The target is D-inositol-3-phosphate glycosyltransferase from Sulfuracidifex tepidarius.

Target sequence, possibly a single domain: MAEIYRASKVFLYTSKLEAFPLPPLEAMASGTAVVSTDNIGIREYGLHRYNCLLDTQHNEINLSRYTLELLNNEDFRLKLVRNGLSTVQKYSWNVIVENWMKMLEEITNDFNKNIRI

Starting antibody Fv, with heavy (HC) and light (LC) chains each numbered sequentially: VH: DVQLQESGPSLVKPSQTLSLTCSVTGDSITVDYYSWIRKFPGNRLEYMGYVFPGGGASYNPSLKSRISITRDTSKNQYYLDLNSVTTEDTATYYCANGNDGYWGQGTLVTVSA VL: DIVLTQSPATLSVTPGNSVSLSCRASQSIGRGLHWYQQKSHESPRLLIKYAFMSESGIPSRFRGRGRGTRFRLSINSVETEDFGMYFCQQVFNDSWTFGGGTKLEIK

Predicted complex (target, then binder):
């Protein structure tokens, strides 16, 4: 168990479209640094270079660079981890759920406007 | 507390390279990203680029053919080189730490014959 | 590129009154917006980061709000030391951009 937590220094999330992605928020709560695609839903709590690294260009090369940056730069990674823990503490569960509901409504409206996954 | 200080020439001739140094104290430049920003006489701010904790750099596309940002981690310094300057490059140049809001005092660089 | 439009360009106010400065982004940037104050002959001073996080030592009369494309900086009961330029900056991605600024001046 302890070795698994050490080996999981970086959480990589590659979804391209989410309403309110819980896995990156759970990773922040667990003290793990986050690299994610900009899947729209992550914008509710994900702040690029504060609590995560966001790939807004949907470029796998950027995801690899961000992951290596965090694996090779412990002090920077721990800064993001600390800010991620602070982020989770500032969001009440009610606020998270309400934002999730609003994002589902937006995605449903966009899908109804001829946007396909 | 992190402190930043710009140094370099205040006057540069057209077509030359503008070279500036930012000296950082109070933290290592490898723990966050560090940037160069300039303010034109009309109060317009423009980011020029920055260096990542891993040492790579990102540049404003409008400058990418003329700009280089490098660093020396042993001196805790990072550098701006702007090639082929014109009078339109006359500005106050700032170094800054991005997310923590620490800025140098700025250095006015005038480009004139 | 993400374009930030600040309005108004100039805002005249009598000390003691409250104001609200606007910054609009050309696309959604979540909460990736900073607010700076810059007085004559000084470096920019970070007031608010990520739309709502006040920096240490910033008076409580400065409040940021907004997300997505519309952001505001409120100054409650403006004091004489508040006059100067105010800039918003997007930090949503690695291509930083600044708004054109709002000049806050005495009426």
């Amino acid at each position: 168990m302890a070795e698994i937590y050490r080996a999981s220094k970086v959480f990589l999330y590659t979804s391209k479209l989410e309403a309110f992605p819980l896995p990156p928020l759970e990773a922040m709560a667990s003290g793990t640094a986050v690299v994610s695609t900009d899947n729209i839903g992550i914008r509710e709590y994900g702040l690029h270079r504060y609590n995560c690294l966001l790939d807004t260009q949907h470029n796998e090369i950027n995801l690899s660079r961000y992951t290596l940056e965090l694996l090779n730069n412990e002090d920077f990674r721990l800064k993001l981890v600390r800010n991620g823990l602070s982020t989770v503490q500032k969001y009440s569960w009610n606020v998270i759920v309400e934002n999730w509901m609003k994002m589902l409504e937006e995605i449903t409206n966009d899908f109804n406007k001829n946007i396909r996954i | 507390d992190v402190q930043l200080q710009e140094s370099g020439p205040s006057l540069v001739k057209p077509s030359q390279t503008l070279s500036l140094t930012c000296s950082v104290t109070g933290d290592s430049i490898t723990v966050d990203y560090y940037s160069w920003i300039r303010k034109f006489p009309g109060n317009r701010l423009e980011y020029m680029g920055y260096v990542f904790p891993g040492g790579g750099a990102s540049y404003n596309p409008s400058l990418k053919s003329r700009i280089s940002i490098t660093r020396d981690t042993s001196k805790n310094q990072y550098y701006l080189d702007l090639n082929s300057v014109t009078t339109e490059d006359t500005a106050t140049y700032y170094c800054a730490n991005g997310n923590d809001g620490y800025w140098g005092q700025g250095t006015l660089v005038t480009v004139s014959a | 590129d993400i374009v930030l439009t600040q309005s108004p360009a100039t805002l005249s106010v009598t000390p003691g009154n409250s104001v609200s400065l606007s910054c609009r982004a050309s696309q959604s940037i979540g909460r990736g917006l900073h607010w700076y104050q810059q007085k004559s002959h000084e470096s920019p001073r970070l007031l608010i980061k990520y739309a709502f996080m006040s920096e240490s030592g910033i008076p409580s009369r400065f409040r940021g709000r907004g997300r997505g494309t519309r952001f505001r900086l409120s100054i409650n009961s403006v004091e004489t030391e508040d006059f100067g330029m105010y800039f918003c900056q997007q930090v949503f991605n690695d291509s930083w951009t600044f708004g054109g600024g709002t000049k806050l001046e005495i009426k």

All structures and outcomes here are computed predictions rather than measurements, and real binding may differ.

The first variant makes the edits HC Tyr33Glu and LC Met53Asp, replacing residues that rest against target Arg49 and Tyr50, respectively. It ranks lower than the starting design, which remains the running best. HC Glu33 forms a salt bridge with target Arg49, but LC Asp53 leaves target Tyr50, and hydrogen bonds to the target backbone disappear. The new charge pair apparently cannot repay these losses.

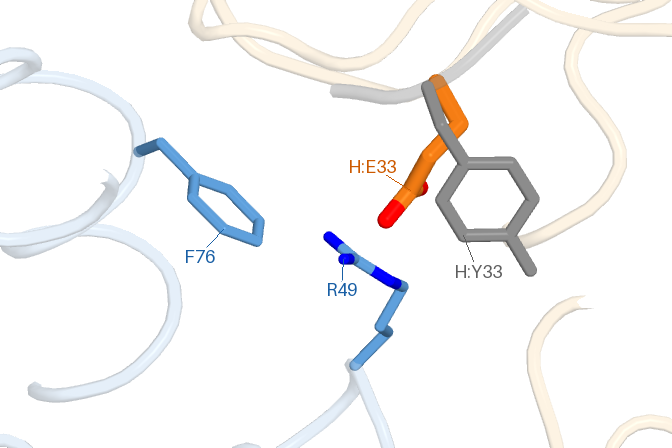
HC Tyr33Glu is shown with the old side chain gray, the new one orange, and target Arg49 and Phe76 blue. Each close-up shows one of several predicted models, with close polar atoms joined by dashes; the text counts only contacts that most of the models share.

LC Arg31Trp replaces an arginine hydrogen-bonded to target Tyr91 and the Glu44 backbone, while LC Val91Asp alters a residue grazing target His48. Predicted affinity decreases sharply. The antibody cannot be placed reliably, so no contacts explain the result, though burying an aspartate may be costly.

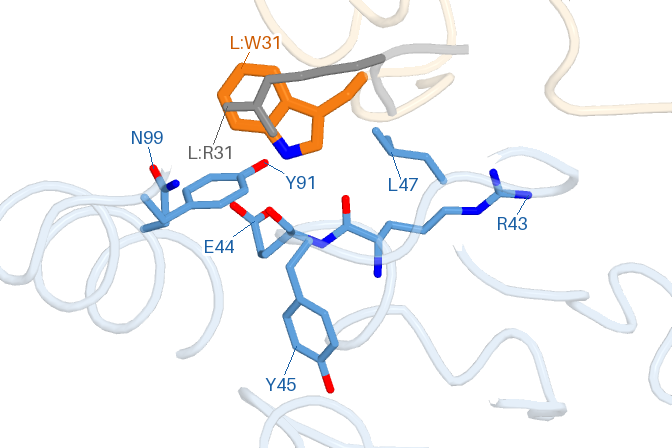
LC Arg31Trp is shown with target Glu44, Leu47 and Tyr91.

LC Arg31Glu reverses the charge of the same arginine, and HC Phe52Ser removes a ring lying against target Arg49. This variant is predicted to bind worse. HC Ser52 hydrogen-bonds to target Glu69, but LC Glu31 only brushes target Leu47. Losing the ring's packing and the arginine's bonds probably outweighs the new polar contacts.

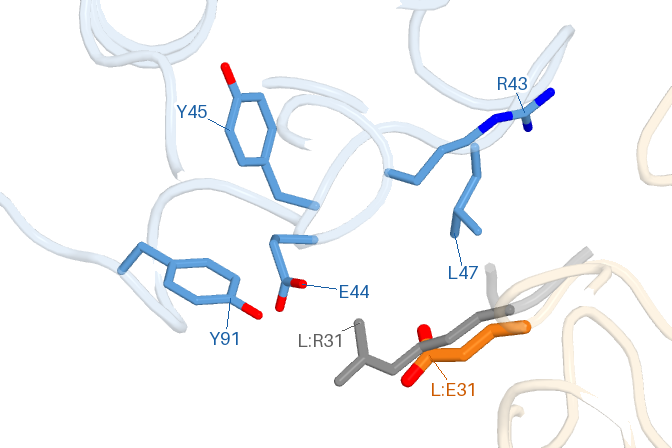
LC Arg31Glu appears beside target Glu44, Leu47 and Tyr91.

The next variant combines HC Gly54Ser, HC Asn99Gly and LC Val91Thr. The glycine lightly touches target Glu69 and Asn73, the asparagine bonds to the backbone of target Arg49, and the valine skims target His48. It ranks far lower, with no dependable binding geometry. Glycine cannot supply the asparagine's side-chain bond, but any of the edits could be responsible.

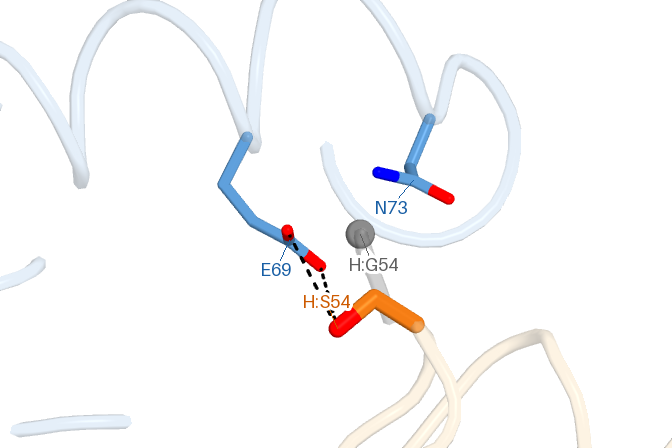
HC Gly54Ser is drawn with target Glu69 and Asn73.

HC Pro53Leu changes a contact with target Phe76. Alongside it, LC Tyr50Ile replaces a ring that meets target Leu47 and Tyr50 and bonds to the His48 backbone. Predicted affinity decreases. Both new side chains keep the packing partners, yet the antibody shifts and LC Asp94 loses its hydrogen bonds to target His48 and Tyr66. Preserving hydrophobic contact seems insufficient when polar partners fall out of alignment.

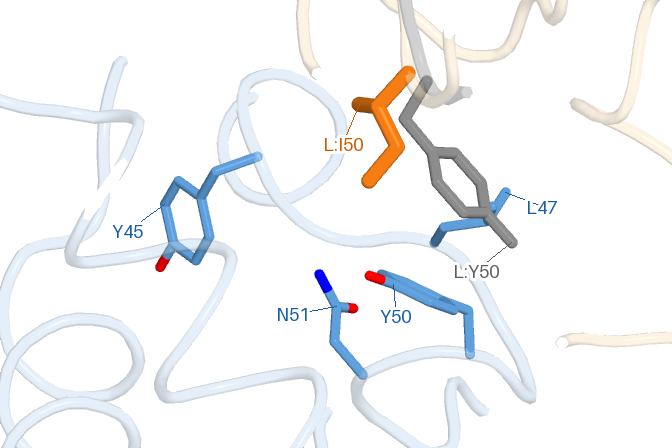
LC Tyr50Ile is shown near target Leu47 and Tyr50, with the old binder laid onto the new pose.

HC Tyr33Asn removes a ring from target Arg49, and LC Gly30Trp adds one where glycine scarcely reaches target Arg43. The variant ranks higher and becomes the running best. LC Trp30 lies against target Arg43 and Glu44, and the LC Phe92 backbone gains a bond to that arginine, while HC Asn33 makes only faint contact. A broad indole plausibly suits these long helical side chains, although neither edit is tested alone.

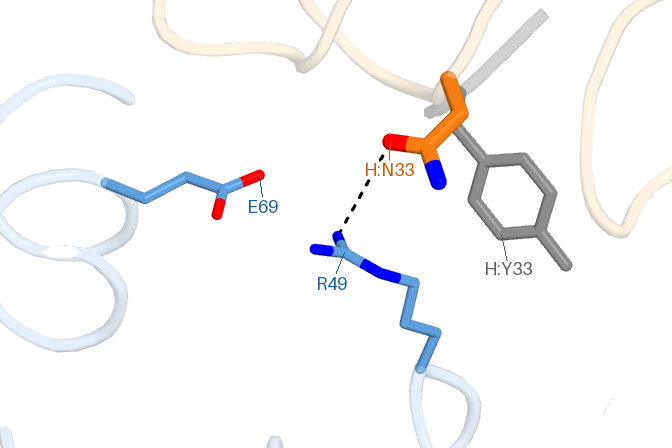
HC Tyr33Asn appears with target Arg49 and Glu69.

LC Trp30Arg replaces that indole, together with HC Phe52Tyr at target Arg49 and LC Asn93Ser at the fringe of target His48 and Thr56. The combination is predicted to bind much worse, and its placement is uncertain. Repulsion between the new arginine and target Arg43 is one possible cause.

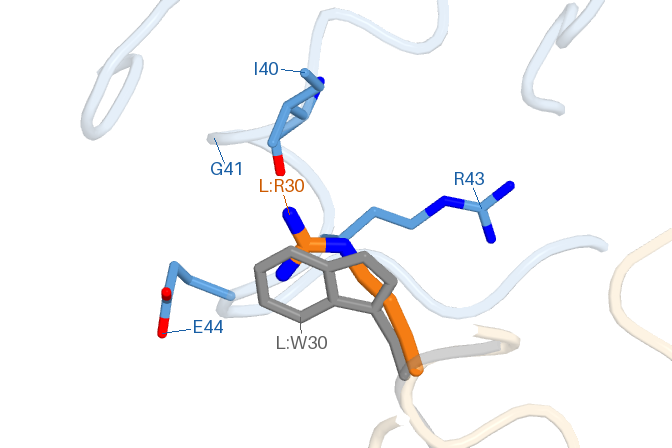
LC Trp30Arg is overlaid on the earlier pose near target Arg43 and Glu44.

LC Asn93Ser returns with HC Val31Thr, which puts a hydroxyl on a residue touching target Asp75. Predicted affinity falls steeply. No trustworthy complex emerges, so contacts cannot explain why such modest edits cost so much.

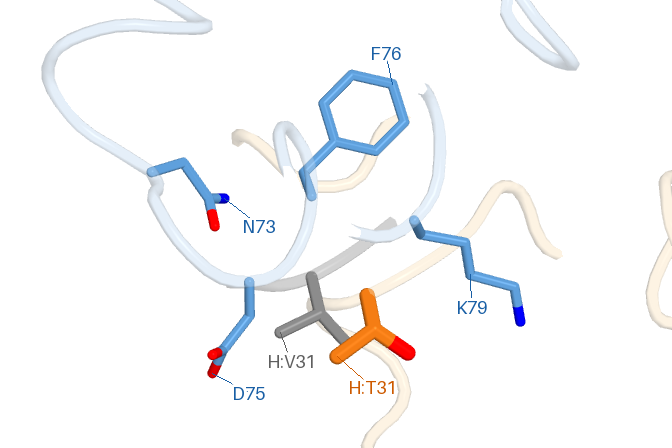
HC Val31Thr is shown with target Asn73, Asp75, Phe76 and Lys79.

HC Phe52Trp enlarges the ring beside target Arg49, while LC Trp30Gln removes the one covering target Arg43 and Glu44. The pair ranks far below the running best. HC Trp52 meets target Glu69 instead, and LC Gln30 retains only target Arg43. Reduced packing on the light-chain side and a poor fit for the larger ring may both contribute.

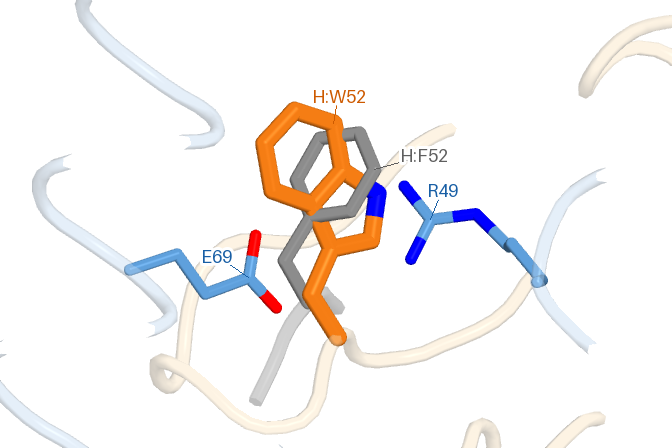
HC Phe52Trp is drawn beside target Arg49 and Glu69.

LC Arg31Phe, LC Phe52Gln and LC Asn93Glu come next. In the running best, the arginine just brushes target Leu47, the phenylalanine has no steady partner, and the asparagine grazes target His48 and Thr56. The variant is predicted to bind far worse and finds no reliable orientation. These residues may matter through loop shape, which their sparse contacts would not reveal.

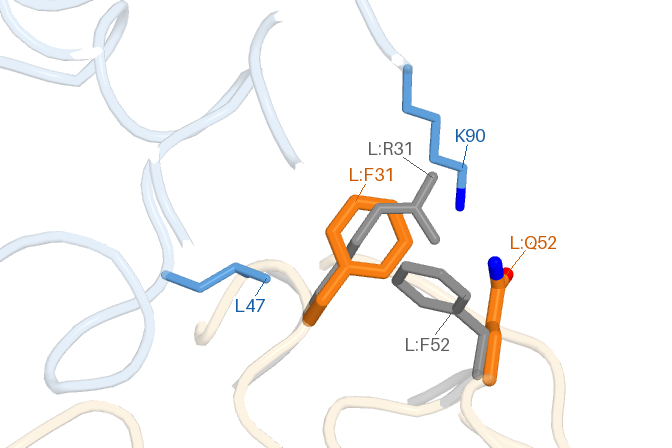
LC Arg31Phe and LC Phe52Gln are overlaid on the earlier pose with target Leu47 and Lys90.

HC Phe52Tyr and HC Pro53Gly alter neighbors, the first resting on target Arg49 and the second on target Glu69 and Phe76. Predicted affinity increases, and both edits are carried forward. HC Tyr52 now leans on target Glu69, HC Asn33 bonds to target Asn73, and HC Tyr50 bonds to target Arg49 and Glu69. Exchanging rigid proline for glycine may let the loop settle, but the edits' contributions cannot be separated.

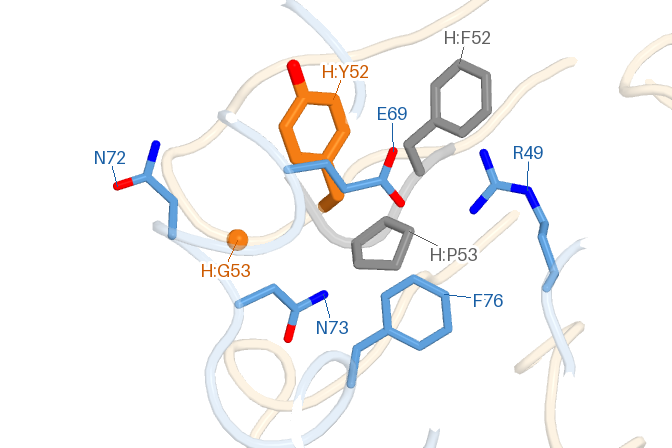
HC Phe52Tyr and HC Pro53Gly appear with target Arg49, Glu69, Asn73 and Phe76.

HC Thr30Leu changes a marginal contact with target Asn73. Its partner, LC Asp94Tyr, removes a carboxylate that pairs with target Arg49 and hydrogen-bonds to target His48 and Tyr66. The variant ranks much lower, without a credible docked arrangement. A bulky neutral ring is unlikely to reproduce the aspartate's network.

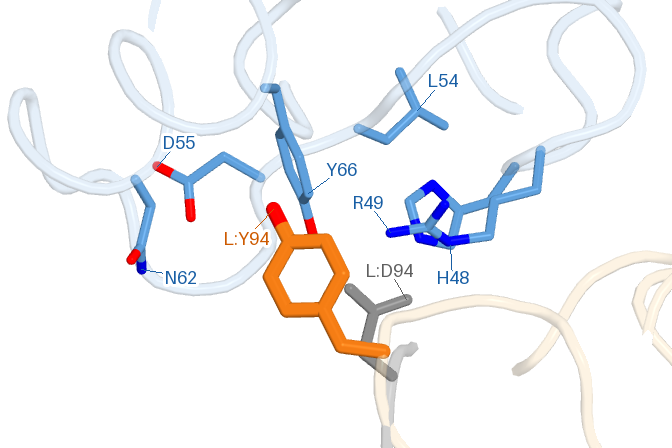
LC Asp94Tyr is overlaid on the earlier pose among target His48, Arg49 and Tyr66.

HC Val31Asn replaces a valine that touches target Asp75 and shares a backbone hydrogen bond with target Phe76, while LC Val91His enlarges one near target His48. The result is predicted to bind worse. The histidine adds no firm contact, the HC Asn31 backbone bonds to target Asn73, and HC Asp32 loses its salt bridge to target Lys79. This suggests a less favorable seating of the first heavy-chain loop.

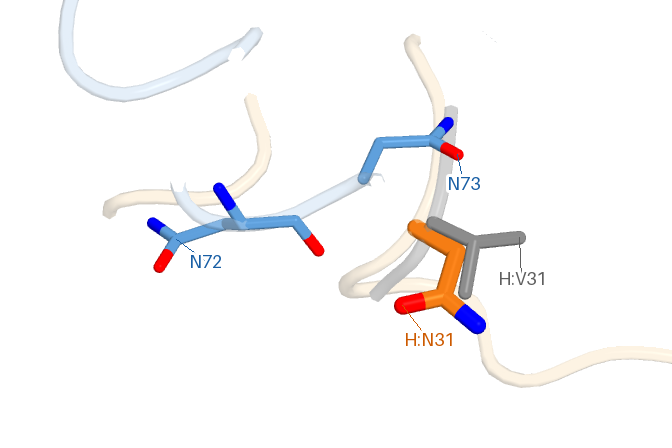
HC Val31Asn is shown near target Asn72 and Asn73, with the old binder laid onto the new pose.

HC Asp32Asn and HC Asp100Gln neutralize the salt-bridge partners of target Lys79, accompanied by HC Thr30Ser near target Asn73. Predicted affinity decreases greatly, and the binding mode is unresolved. Amides can hydrogen-bond but cannot balance the lysine's charge, a likely part of the loss.

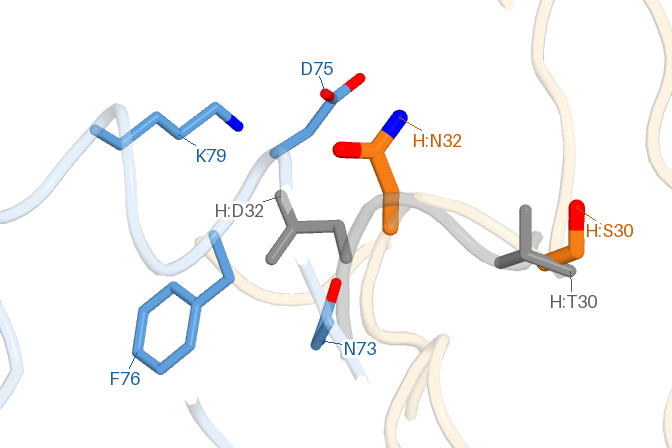
HC Asp32Asn and HC Thr30Ser are overlaid on the earlier pose with target Asn73, Asp75 and Lys79.

HC Asp32Glu and HC Asp100Tyr revisit the same aspartates at target Lys79. This variant ranks lower. HC Glu32 hardly reaches target Asn73 and Lys79, and HC Tyr100 has no stable partner. Since glutamate keeps the charge yet loses the bridge, side-chain length probably matters too.

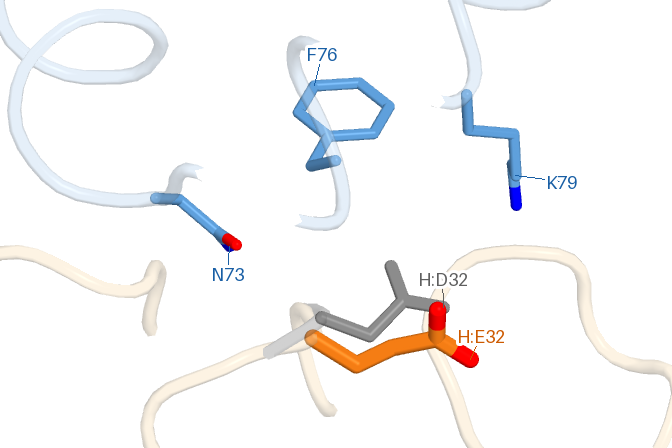
HC Asp32Glu is drawn with target Asn73, Phe76 and Lys79.

HC Asn33Tyr and HC Tyr52Phe restore starting residues, joined by LC Trp96Leu. The outgoing asparagine bonds to target Glu69 and Asn73, the tyrosine touches target Glu69, and the tryptophan lies against target Arg49. The variant is predicted to bind better and becomes the running best. In a shifted pose, HC Phe52 nestles among target Leu53, Tyr66, Glu69 and Phe76. HC Tyr33 packs against and bonds to target Arg49, which LC Leu96 also touches. HC Thr30 gains bonds to target Asn73 and Asp75, while HC Tyr50 loses its hydrogen bonds. The smaller residues now at HC 53 and LC 96 may allow the restored rings a closer fit than they have in the starting design.

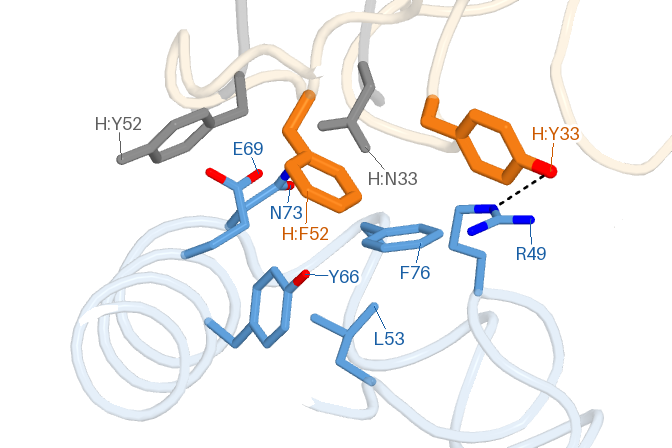
HC Tyr52Phe and HC Asn33Tyr appear with target Arg49, Leu53, Tyr66, Glu69 and Phe76.

HC Phe52Trp enlarges that nestled ring, HC Thr30Asp replaces the threonine bonded to target Asp75, and LC Asp94Val removes the partner of target His48 and Arg49. Predicted affinity drops heavily, leaving no convincing model of the complex. Crowding, repulsion between aspartates and a lost salt bridge are all plausible causes.

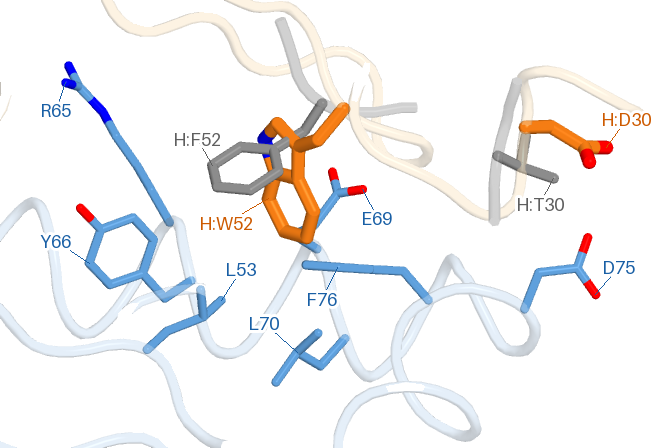
HC Phe52Trp and HC Thr30Asp are overlaid on the earlier pose with target Leu53, Tyr66, Asp75 and Phe76.

HC Val31Ile extends the side chain against target Asp75, and HC Tyr33Leu replaces the ring engaging target Arg49. The variant ranks lower. Both packing contacts survive, but the tyrosine's hydrogen bond is gone and HC Asn99 no longer rests on target Tyr50, which may account for the decline.

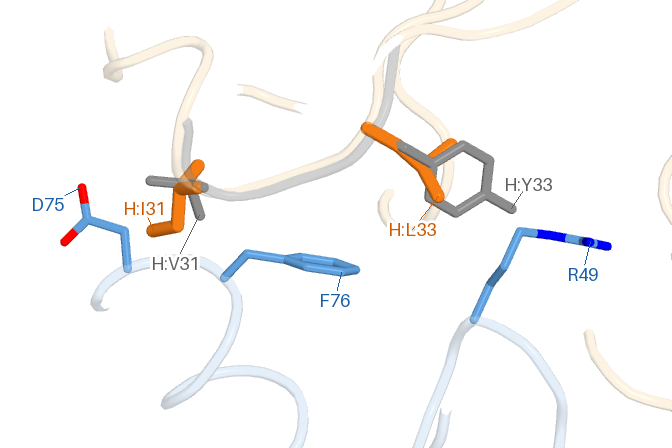
HC Val31Ile and HC Tyr33Leu are shown near target Arg49 and Asp75, with the old binder laid onto the new pose.

The best design overall carries HC Pro53Gly, LC Gly30Trp and LC Trp96Leu, with HC Tyr33 and HC Phe52 restored. It ranks far above the start, and its interface is predicted with confidence.

Final sequence: VH: DVQLQESGPSLVKPSQTLSLTCSVTGDSITVDYYSWIRKFPGNRLEYMGYVFGGGGASYNPSLKSRISITRDTSKNQYYLDLNSVTTEDTATYYCANGNDGYWGQGTLVTVSA VL: DIVLTQSPATLSVTPGNSVSLSCRASQSIWRGLHWYQQKSHESPRLLIKYAFMSESGIPSRFRGRGRGTRFRLSINSVETEDFGMYFCQQVFNDSLTFGGGTKLEIK

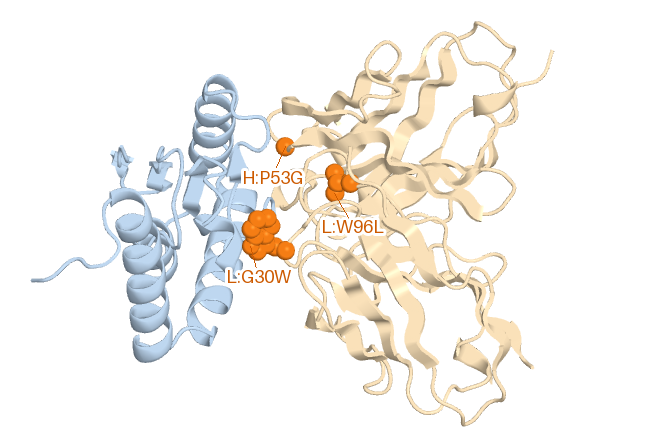
The whole final complex shows the target in pale blue, the binder in pale orange, and side chains that differ from the start as orange spheres.

The predictions favor short acidic side chains facing the target's positive charges: HC Asp32 and HC Asp100 at target Lys79, and LC Asp94 at target Arg49. That arginine is a hub, also engaged by HC Tyr33, HC Tyr50, LC Leu96 and, through its backbone, HC Asn99. Rings supply much of the packing, with HC Phe52 among target Leu53, Tyr66 and Phe76, LC Trp30 against target Ile40 and Arg43, and LC Tyr50 against target Leu47 and Tyr50. Glycine at HC 53 accompanies this fit, as do the small, uncharged HC Thr30 and HC Val31 beside target Asp75.

The predictions disfavor variants that neutralize or lengthen those aspartates, put tryptophan or serine at HC 52, trade the light-chain rings at 30 or 50 for nonaromatic residues, or disturb LC Arg31, LC Val91 or LC Asn93. Because every variant combines edits, these preferences are firmer for the combinations than for any single residue.